# Designing an antibody Fv against a bacterial DUF4031 domain-containing protein

The target, a bacterial DUF4031 domain-containing protein, with residues cited unprefixed: MAVYVDPIREHPPFHDGNTLWCHMIADTEEELHAMAERIGMRREWYQGDHYDLRPAGRELALAYGAQEMSMRAMARPIG

The starting Fv, with heavy (H:) and light (L:) chains each numbered sequentially: VH: QVQLVQSGAEVKKPGSSVKVSCKASGGNFEASQLSWVRQAPGQGLEWMGGIAVHADHGNYAQKFQGRVTITADESTSTAYMELSSLRSEDTAVYYCARDSIRTSGYREFDIWGQGTMVTVSS VL: DIQMTQSPSTLSASVGDRVTITCRASQSISSGLAWYQQKPGKAPKLLIYKASTLESGVPSRFSGSGSGTEFTLTISSLQPDDFATYYCQQGYSIFSTFGGGTKVEIK

A model of the two together, with the target as the first chain:
Amino acid sequence: MAVYVDPIREHPPFHDGNTLWCHMIADTEEELHAMAERIGMRREWYQGDHYDLRPAGRELALAYGAQEMSMRAMARPIG
Amino acid sequence: QVQLVQSGAEVKKPGSSVKVSCKASGGNFEASQLSWVRQAPGQGLEWMGGIAVHADHGNYAQKFQGRVTITADESTSTAYMELSSLRSEDTAVYYCARDSIRTSGYREFDIWGQGTMVTVSS
Amino acid sequence: DIQMTQSPSTLSASVGDRVTITCRASQSISSGLAWYQQKPGKAPKLLIYKASTLESGVPSRFSGSGSGTEFTLTISSLQPDDFATYYCQQGYSIFSTFGGGTKVEIK
Repeated sequence: MAVYVDPIREHPPFHDGNTLWCHMIADTEEELHAMAERIGMRREWYQGDHYDLRPAGRELALAYGAQEMSMRAMARPIG
Repeated sequence: QVQLVQSGAEVKKPGSSVKVSCKASGGNFEASQLSWVRQAPGQGLEWMGGIAVHADHGNYAQKFQGRVTITADESTSTAYMELSSLRSEDTAVYYCARDSIRTSGYREFDIWGQGTMVTVSS
Repeated sequence: DIQMTQSPSTLSASVGDRVTITCRASQSISSGLAWYQQKPGKAPKLLIYKASTLESGVPSRFSGSGSGTEFTLTISSLQPDDFATYYCQQGYSIFSTFGGGTKVEIK
């Protein structure tokens, strides 16, 4: 039942030039992949323990029931 | 108040392609997921595929895999559906529809375009 | 693909009748079922989502029930405006599918 997103933060540009994203994690890998699929992400974008979401993707995850989580609460803070 | 406005009716010959547009107004297009659903005359609704705009990634019903391409242009807030290798049985009204933005967790379509009639005849 | 079997295909009824339409899924779809109303020449209109939740602006005479593989749409007292075709749709999978439709006709 529990999928989490942290705040959008500025990061070094990734492959597509985006500098703004957050992390999405879940209590289980199954729940994580299910939410990623629901918001239209490809499985190969999985980073081994999370997905990176653009602001619009974060908006969708929240709309579909993801919960906000602080960076302190994340098991693996991302920088 | 989101609205979806589609391109006009088309008459096509077998073997050609058609590209139907769906312009969204209102709402956050980048956070939208849009689907294409067709309806042959006197027949039911048939989901063809959809796209998550933020991810620029389409998913297609098995029946249409290889013939349909769904794309989105964020700069114009417009989605497109292109169907190739047209046959007479592709004659239908083609609708675009928006996935609802709510916490249901399931896929349902709360906003629909007006439909585009595509007629395929020799 | 998850197949949706809708029954009946056609139903004759009078104003004031209680109307029930059923939809069966080929596998469990939990509560991931929606109902739509469509009138000739018009796009479908969402009535019910998540099996039983009424869409805003839809009259309370419409209700939905069920979970898993069996679902019903009920119109408690049919009104003239309700003569239309009704479709169920599963949204449990990202590869959505529709039932074959039920045409509700005036008796």

Every structure and binding effect described here was computed, not measured.

## Round 1: H:H57→D / H:R107→F

With H:H57→D / H:R107→F, predicted engagement with the target faded. H:H57, in CDR-H2, had hydrogen-bonded to the backbone of G40 and rested against R42, while H:R107, in CDR-H3, had sat near the like charge of R38. Removing that repulsion looked sensible, but the variant could not be placed reliably. One possible reason was that aspartate cannot donate a hydrogen bond as histidine can.

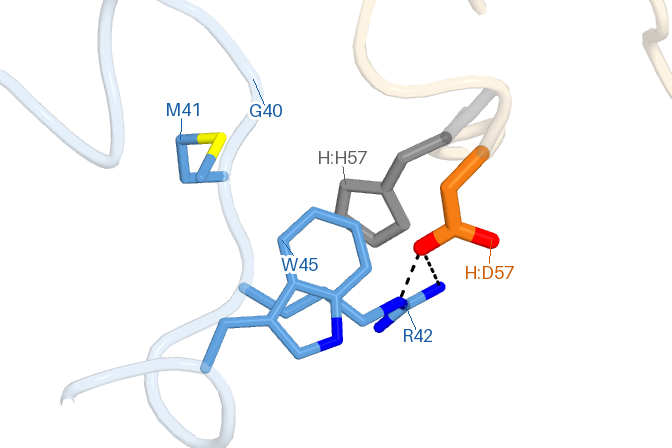
H:H57→D near G40, M41, R42 and W45, with the old side chain gray, the new one orange and the target's residues blue. Dashes in these pictures mark polar contacts in a single prediction; the discussion ignores those that don't recur across predictions.

## Round 2: H:A31→L / H:H57→S

Modelled affinity for H:A31→L / H:H57→S rose above that of the starting design. In CDR-H1, leucine met A56 and E59 as alanine had, but offered more nonpolar surface. Serine kept the G40 hydrogen bond and gave up the R42 contact, perhaps making room for the new bond from the H:G58 backbone to R42. Although H:N28 lost its bond to E59 and H:A52 left G40, this became the working design.

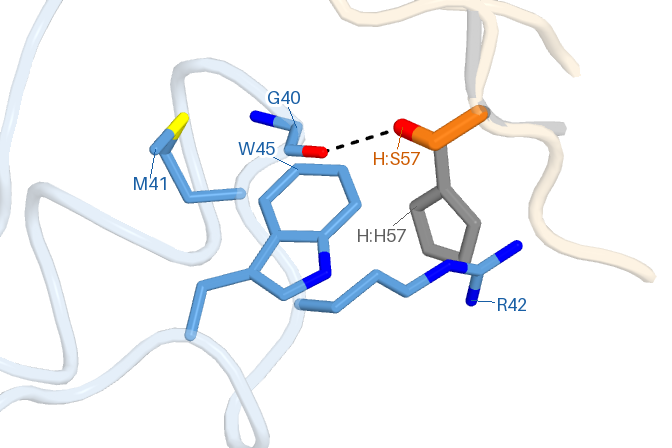
H:H57→S beside G40, M41, R42 and W45.

## Round 3: H:G105→A / H:Y106→G

Next came H:G105→A / H:Y106→G, and the prediction was reduced binding. The backbone of H:G105, in CDR-H3, had hydrogen-bonded to R38. Alanine only grazed that arginine, as did either residue at H:106. H:I101 gained contact with Y64, but the salt bridge from H:D99 to R38 disappeared, suggesting a looser hold on the arginine.

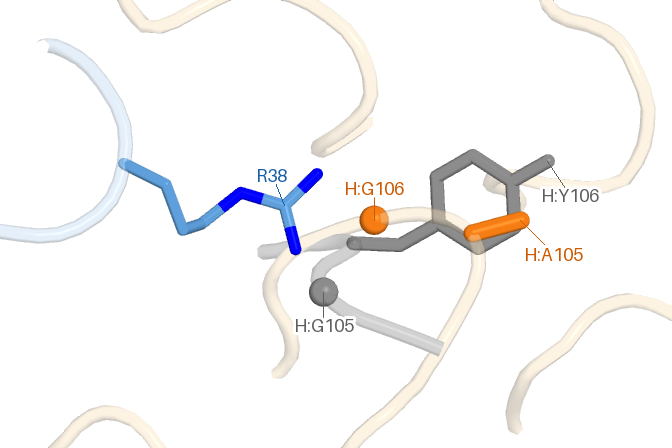
H:G105→A / H:Y106→G near R38, with the old binder laid onto the new pose.

## Round 4: H:D99→L / H:G105→A

Against the working design, H:D99→L / H:G105→A was predicted to leave binding about unchanged, so it was not kept. Both residues again lost their bonds to R38. This time, however, the H:R102 backbone bonded to it, H:R107 moved away from its charge, H:L31 reached L60 and H:A52 regained G40. The salt bridge was apparently replaceable when other contacts compensated.

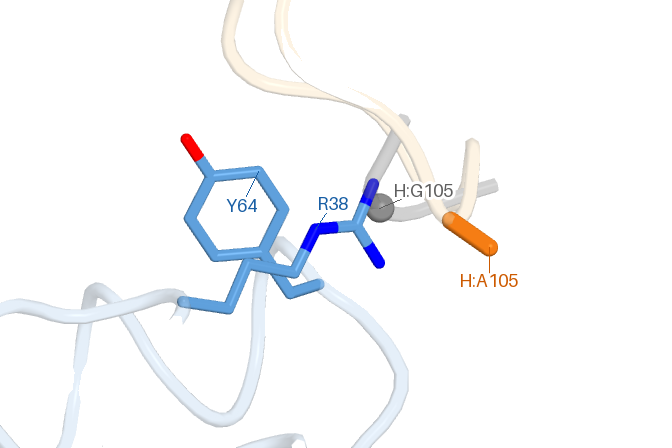
H:G105→A with R38 and Y64.

## Round 5: H:S57→Y / H:S100→R

On this prediction, H:S57→Y / H:S100→R made binding much weaker. H:S57 had bonded to G40, and the backbone of H:S100 to Y64. Both small residues became bulky ones, and no dependable complex emerged. Crowding was a plausible cause, at either position.

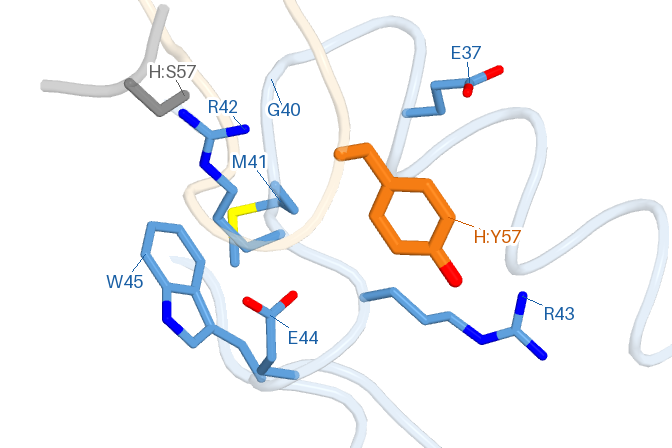
H:S57→Y, laid onto the earlier design's pose, with E37, G40, M41, R42, R43, E44 and W45.

## Round 6: H:A55→F / H:G58→V

The H:A55→F / H:G58→V variant was expected to bind less tightly than the working design. In CDR-H2, alanine had touched only W45, whereas phenylalanine also spread across I39, G40, M41 and L60. But valine lost the backbone bond to R42, H:H54 switched its hydrogen bond from I39 to G57, and H:Q33 left L60. The added bulk may have displaced a loop that already fitted.

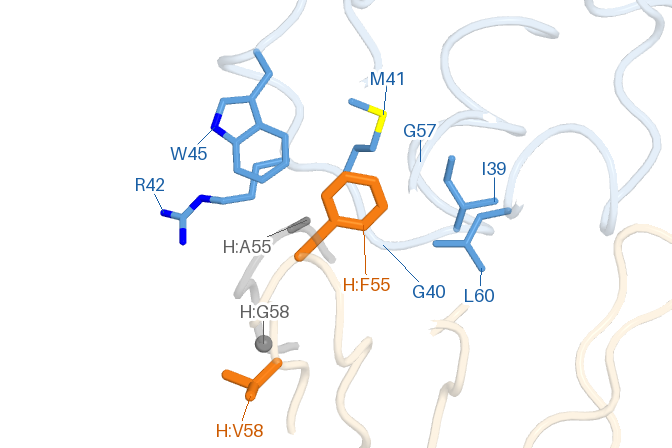
H:A55→F / H:G58→V among I39, G40, M41, R42, W45, G57 and L60.

## Round 7: H:I101→K / H:Y106→F / L:I94→V

Computed engagement declined with H:I101→K / H:Y106→F / L:I94→V. H:I101 had lain against L60 and A63, and lysine retained only L60. H:F106 gained a backbone bond to R38, while valine in CDR-L3 preserved the E37 contact. A charge on a nonpolar patch seemed the likeliest cost, though it was not tested alone.

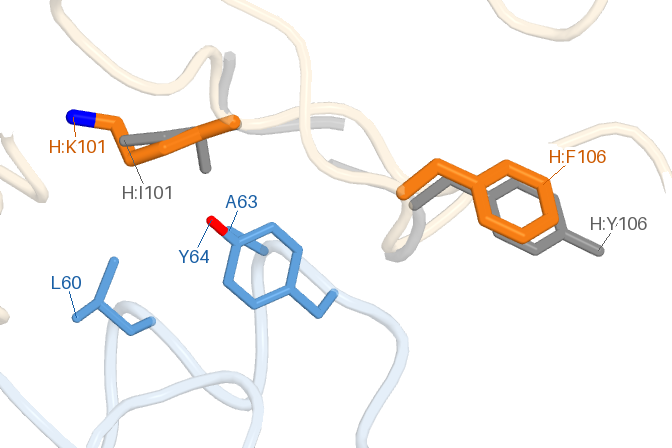
H:I101→K / H:Y106→F, with L60, A63 and Y64 drawn.

## Round 8: H:L31→Y / H:D99→K / H:G105→V

Predicted affinity for H:L31→Y / H:D99→K / H:G105→V sank far below the working design's, with no trustworthy pose. Tyrosine enlarged the residue facing A56 and E59, lysine reversed the charge that had paired with R38, and valine constrained a glycine backbone that had bonded to R38. Any of these could have contributed.

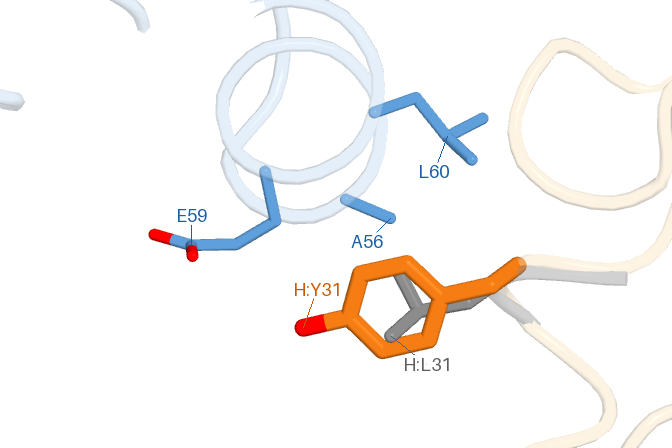
H:L31→Y beside A56, E59 and L60.

## Round 9: H:A55→G / H:D99→P / H:G105→D

For H:A55→G / H:D99→P / H:G105→D, the predicted verdict was sharply reduced binding. Glycine removed the methyl group that had met W45, and the other substitutions replaced residues holding R38. Aspartate might have attracted that arginine, but the binding geometry became uncertain, possibly because proline and the loss of H:G105 reshaped CDR-H3.

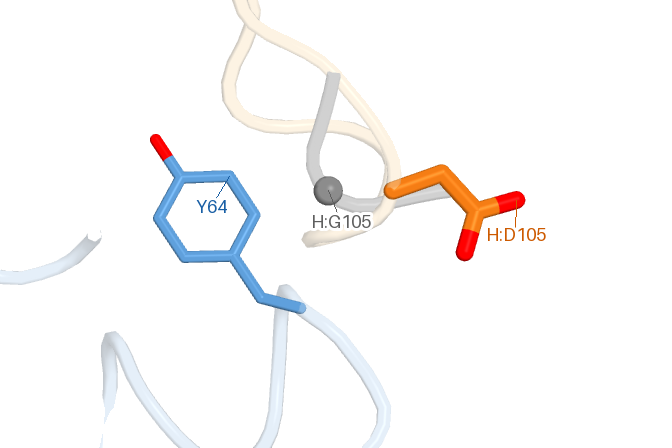
H:G105→D near Y64, with the variant laid onto the earlier design's pose.

## Round 10: H:S57→F / H:T103→F

H:S57→F / H:T103→F was predicted to yield a far poorer binder than the working design. Phenylalanine had no polar group to replace serine's bond to G40, and the other new ring arrived where H:T103 had bonded to A63, backbone to backbone. The complex could not be modelled convincingly, as with the earlier tyrosine at H:57.

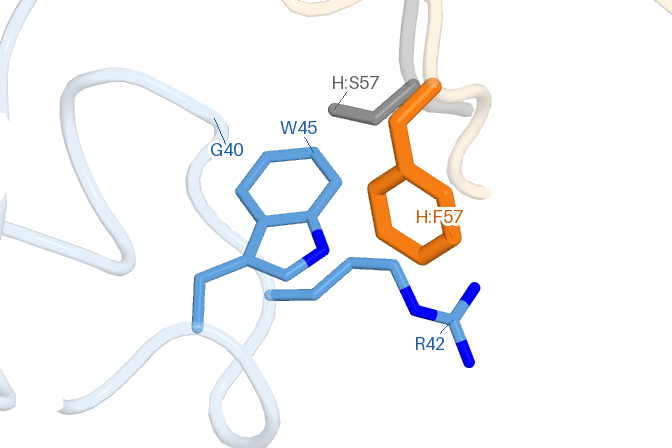
H:S57→F next to G40, R42 and W45.

## Round 11: H:L31→K / H:N59→H

By the calculation, H:L31→K / H:N59→H weakened binding greatly. Leucine had covered A56 and E59, while H:N59, in CDR-H2, had only brushed R42. Lysine could in principle have paired with E59, yet no reliable arrangement appeared, leaving no contacts to explain the loss.

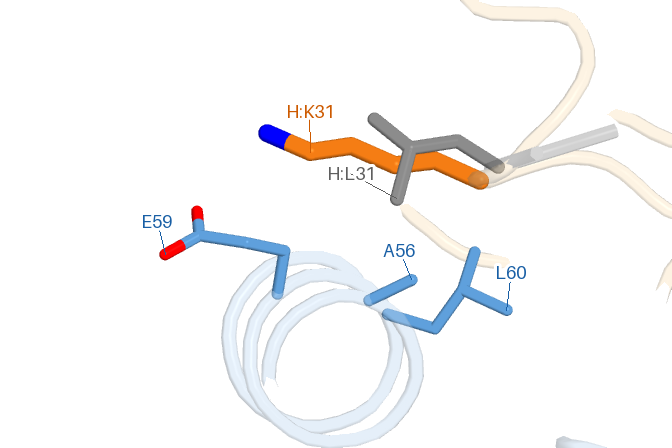
H:L31→K, laid onto the earlier design's pose, with A56, E59 and L60.

## Round 12: H:Q33→I / L:I94→V

The H:Q33→I / L:I94→V variant was expected to bind more tightly than the working design. Glutamine, in CDR-H1, had hydrogen-bonded to Y64 and the R38 backbone while touching I39 and L60. Isoleucine gave up those bonds and settled against L60 and Y64, and H:I101 also reached Y64. L:V94 added R38 to its E37 contact, while the H:G58 bond to R42 was lost.

Hydrogen bonds must repay the cost of stripping water from polar groups, so nonpolar cover may have suited this helical patch better. Both substitutions were carried forward.

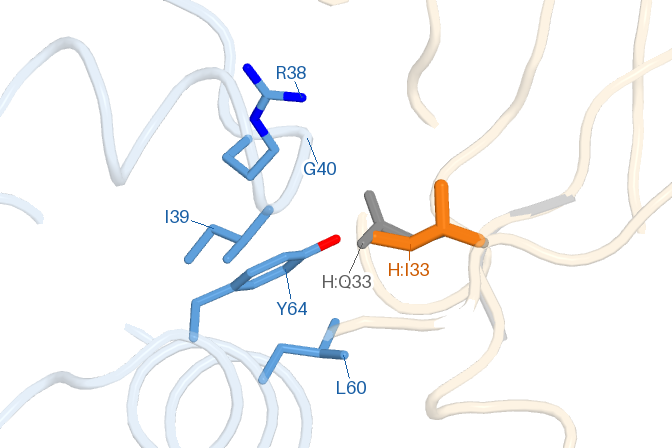
H:Q33→I among R38, I39, G40, L60 and Y64.

## Round 13: H:H54→G / H:D56→E / H:S57→V

Under H:H54→G / H:D56→E / H:S57→V, modelled engagement fell steeply, and the pose became unreliable. H:H54 had bonded to the I39 backbone and nestled against A56, G57 and L60, and glycine removed that whole side chain. Valine could not reproduce serine's bond to G40. H:D56 had made no lasting contact, making its neighbours the stronger suspects.

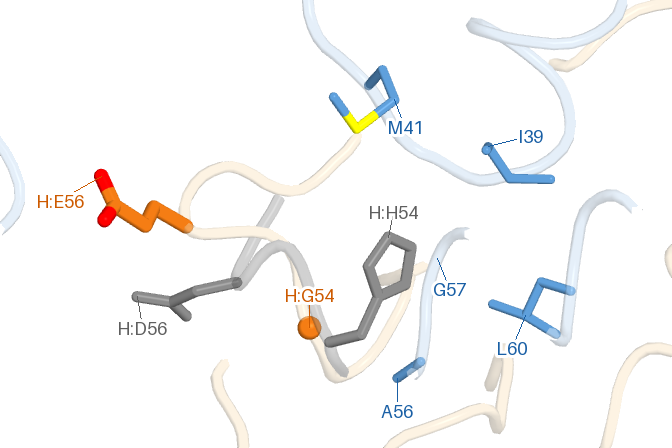
H:H54→G / H:D56→E, laid onto the earlier design's pose, with I39, M41, A56, G57 and L60.

## Round 14: H:G58→A / H:S104→G / H:Y106→G

Computed affinity for H:G58→A / H:S104→G / H:Y106→G climbed above the working design's. H:S104 had made no lasting contact, but glycine there bonded to Y64, backbone to backbone, and H:T103 added a bond to the A63 backbone. H:A58 only grazed R42, H:G106 skimmed R38 and Y64, and H:G105 lost its bond to R38.

The glycine-rich CDR-H3 tip may have been freer to fit the end of the helix. H:Y106→G had also been part of the setback in round 3, so context apparently mattered. All three substitutions joined the working design.

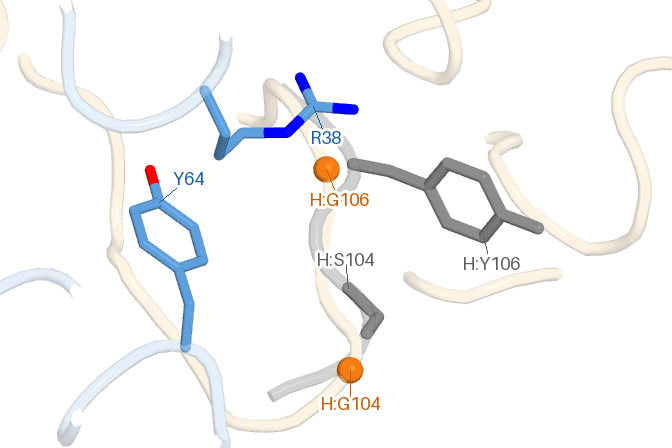
H:Y106→G / H:S104→G with R38 and Y64.

## Round 15: H:I101→F / H:G106→R

Then came H:I101→F / H:G106→R, with a prediction of greatly reduced binding. Phenylalanine added A63 to isoleucine's contacts with L60 and Y64, but arginine put a positive charge beside R38. The backbones of L:G91 and L:Y92, which had been bonding to R38, let go, and H:T103 lost its added bond to A63. Repulsion and bulk may both have contributed.

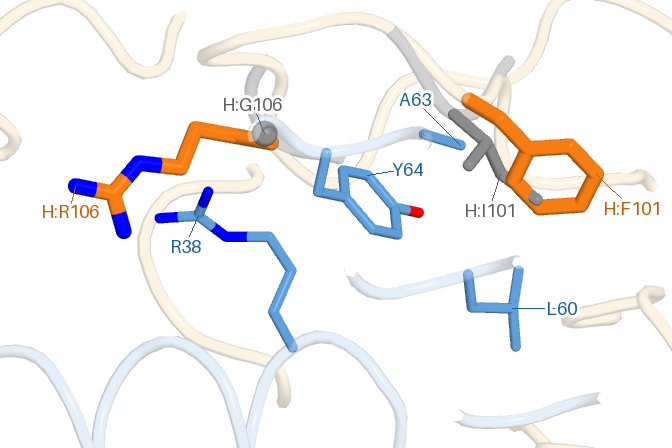
H:I101→F / H:G106→R against R38, L60, A63 and Y64.

## Round 16: H:R102→I / H:R107→Y / L:V94→W

Compared with the working design, H:R102→I / H:R107→Y / L:V94→W was predicted to make a much poorer binder. The arginines had been peripheral, H:R102 by A63 and Y64 and H:R107 by R38, while valine had rested against E37. No credible pose remained. Tryptophan may have been too large, or the arginines may have supported the loop's shape.

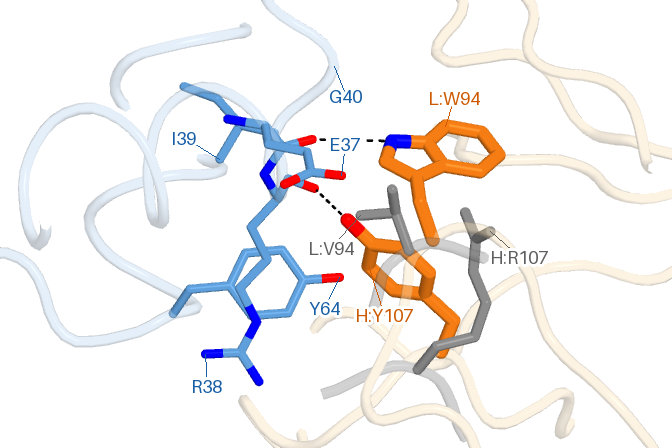
L:V94→W / H:R107→Y near E37, R38, I39, G40 and Y64.

## Round 17: H:I101→F / H:G105→T / L:F95→G

In the model, H:I101→F / H:G105→T / L:F95→G made binding far weaker. Phenylalanine now touched only L60, threonine grazed R38 but no longer Y64, and L:G95 lost phenylalanine's light contact with E37. The backbone bonds from H:T103 to A63, H:G104 to Y64 and L:G91 to R38 all broke, suggesting that larger side chains had pushed CDR-H3 out of position.

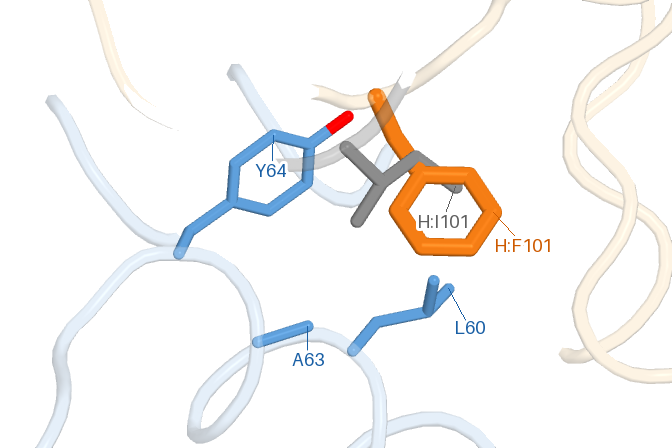
H:I101→F with L60, A63 and Y64.

## Round 18: H:G105→F / H:G106→E

The H:G105→F / H:G106→E variant was expected to hold the target less tightly than the working design. Both glycines had only skimmed R38 and Y64. Phenylalanine reached M1, A34 and M35 and bonded to R38 through its backbone, but glutamate formed no salt bridge with R38, although H:D99 did. Meanwhile H:I101 left Y64, H:T103 lost its added bond to A63, and L:G91 released R38. The new contacts apparently did not repay those losses.

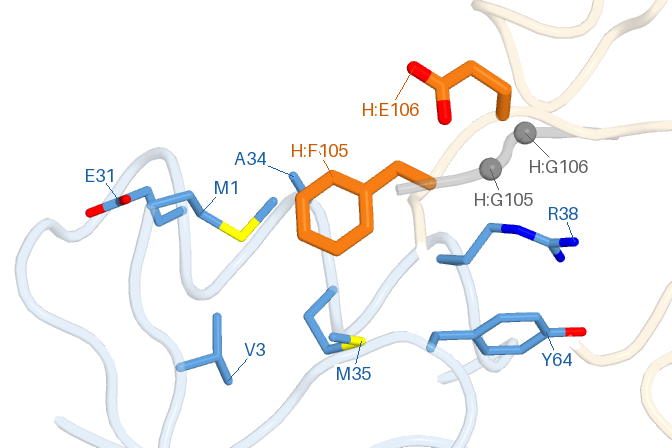
H:G105→F / H:G106→E with M1, V3, E31, A34, M35, R38 and Y64, the old binder laid onto the new pose.

## The best design and what the target wanted

The best design was the one from round 14: VH: QVQLVQSGAEVKKPGSSVKVSCKASGGNFELSILSWVRQAPGQGLEWMGGIAVHADSANYAQKFQGRVTITADESTSTAYMELSSLRSEDTAVYYCARDSIRTGGGREFDIWGQGTMVTVSS VL: DIQMTQSPSTLSASVGDRVTITCRASQSISSGLAWYQQKPGKAPKLLIYKASTLESGVPSRFSGSGSGTEFTLTISSLQPDDFATYYCQQGYSVFSTFGGGTKVEIK

It carried H:A31→L / H:Q33→I / H:H57→S / H:G58→A / H:S104→G / H:Y106→G / L:I94→V. It was predicted to bind far better than the starting Fv, with a confidently modelled interface.

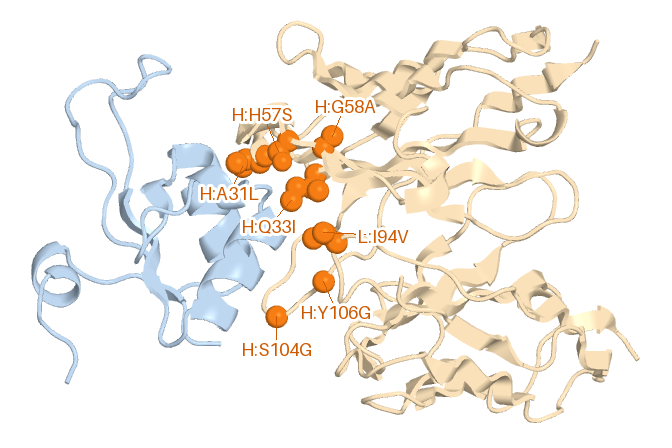
The whole final complex, with the target pale blue, the binder pale orange and side chains that differ from the start as orange spheres.

Because substitutions came in groups, preferences at single positions remained inferences. The predictions favored aliphatic side chains along the helix from A56 to Y64: leucine at H:31 against A56, and isoleucines at H:33 and H:101 over L60 and Y64. In CDR-H2, they favored histidine at H:54 for the I39 backbone, alanine at H:55 against W45, and a compact hydrogen-bond donor such as serine at H:57 for G40.

Backbone fit carried much of the rest. H:T103 and H:G104 bonded to A63 and Y64 from a tip with glycines at H:104 to H:106. L:G91 and L:Y92 held R38 without a salt bridge, and a modest valine at L:94 met E37.

The predictions disfavored variants with tyrosine or phenylalanine at H:57, lysine or aromatic rings at H:31 and H:101, added positive charge near R38, or bulky replacements for the CDR-H3 glycines. Extra contact tended not to pay when it disturbed the existing backbone bonds.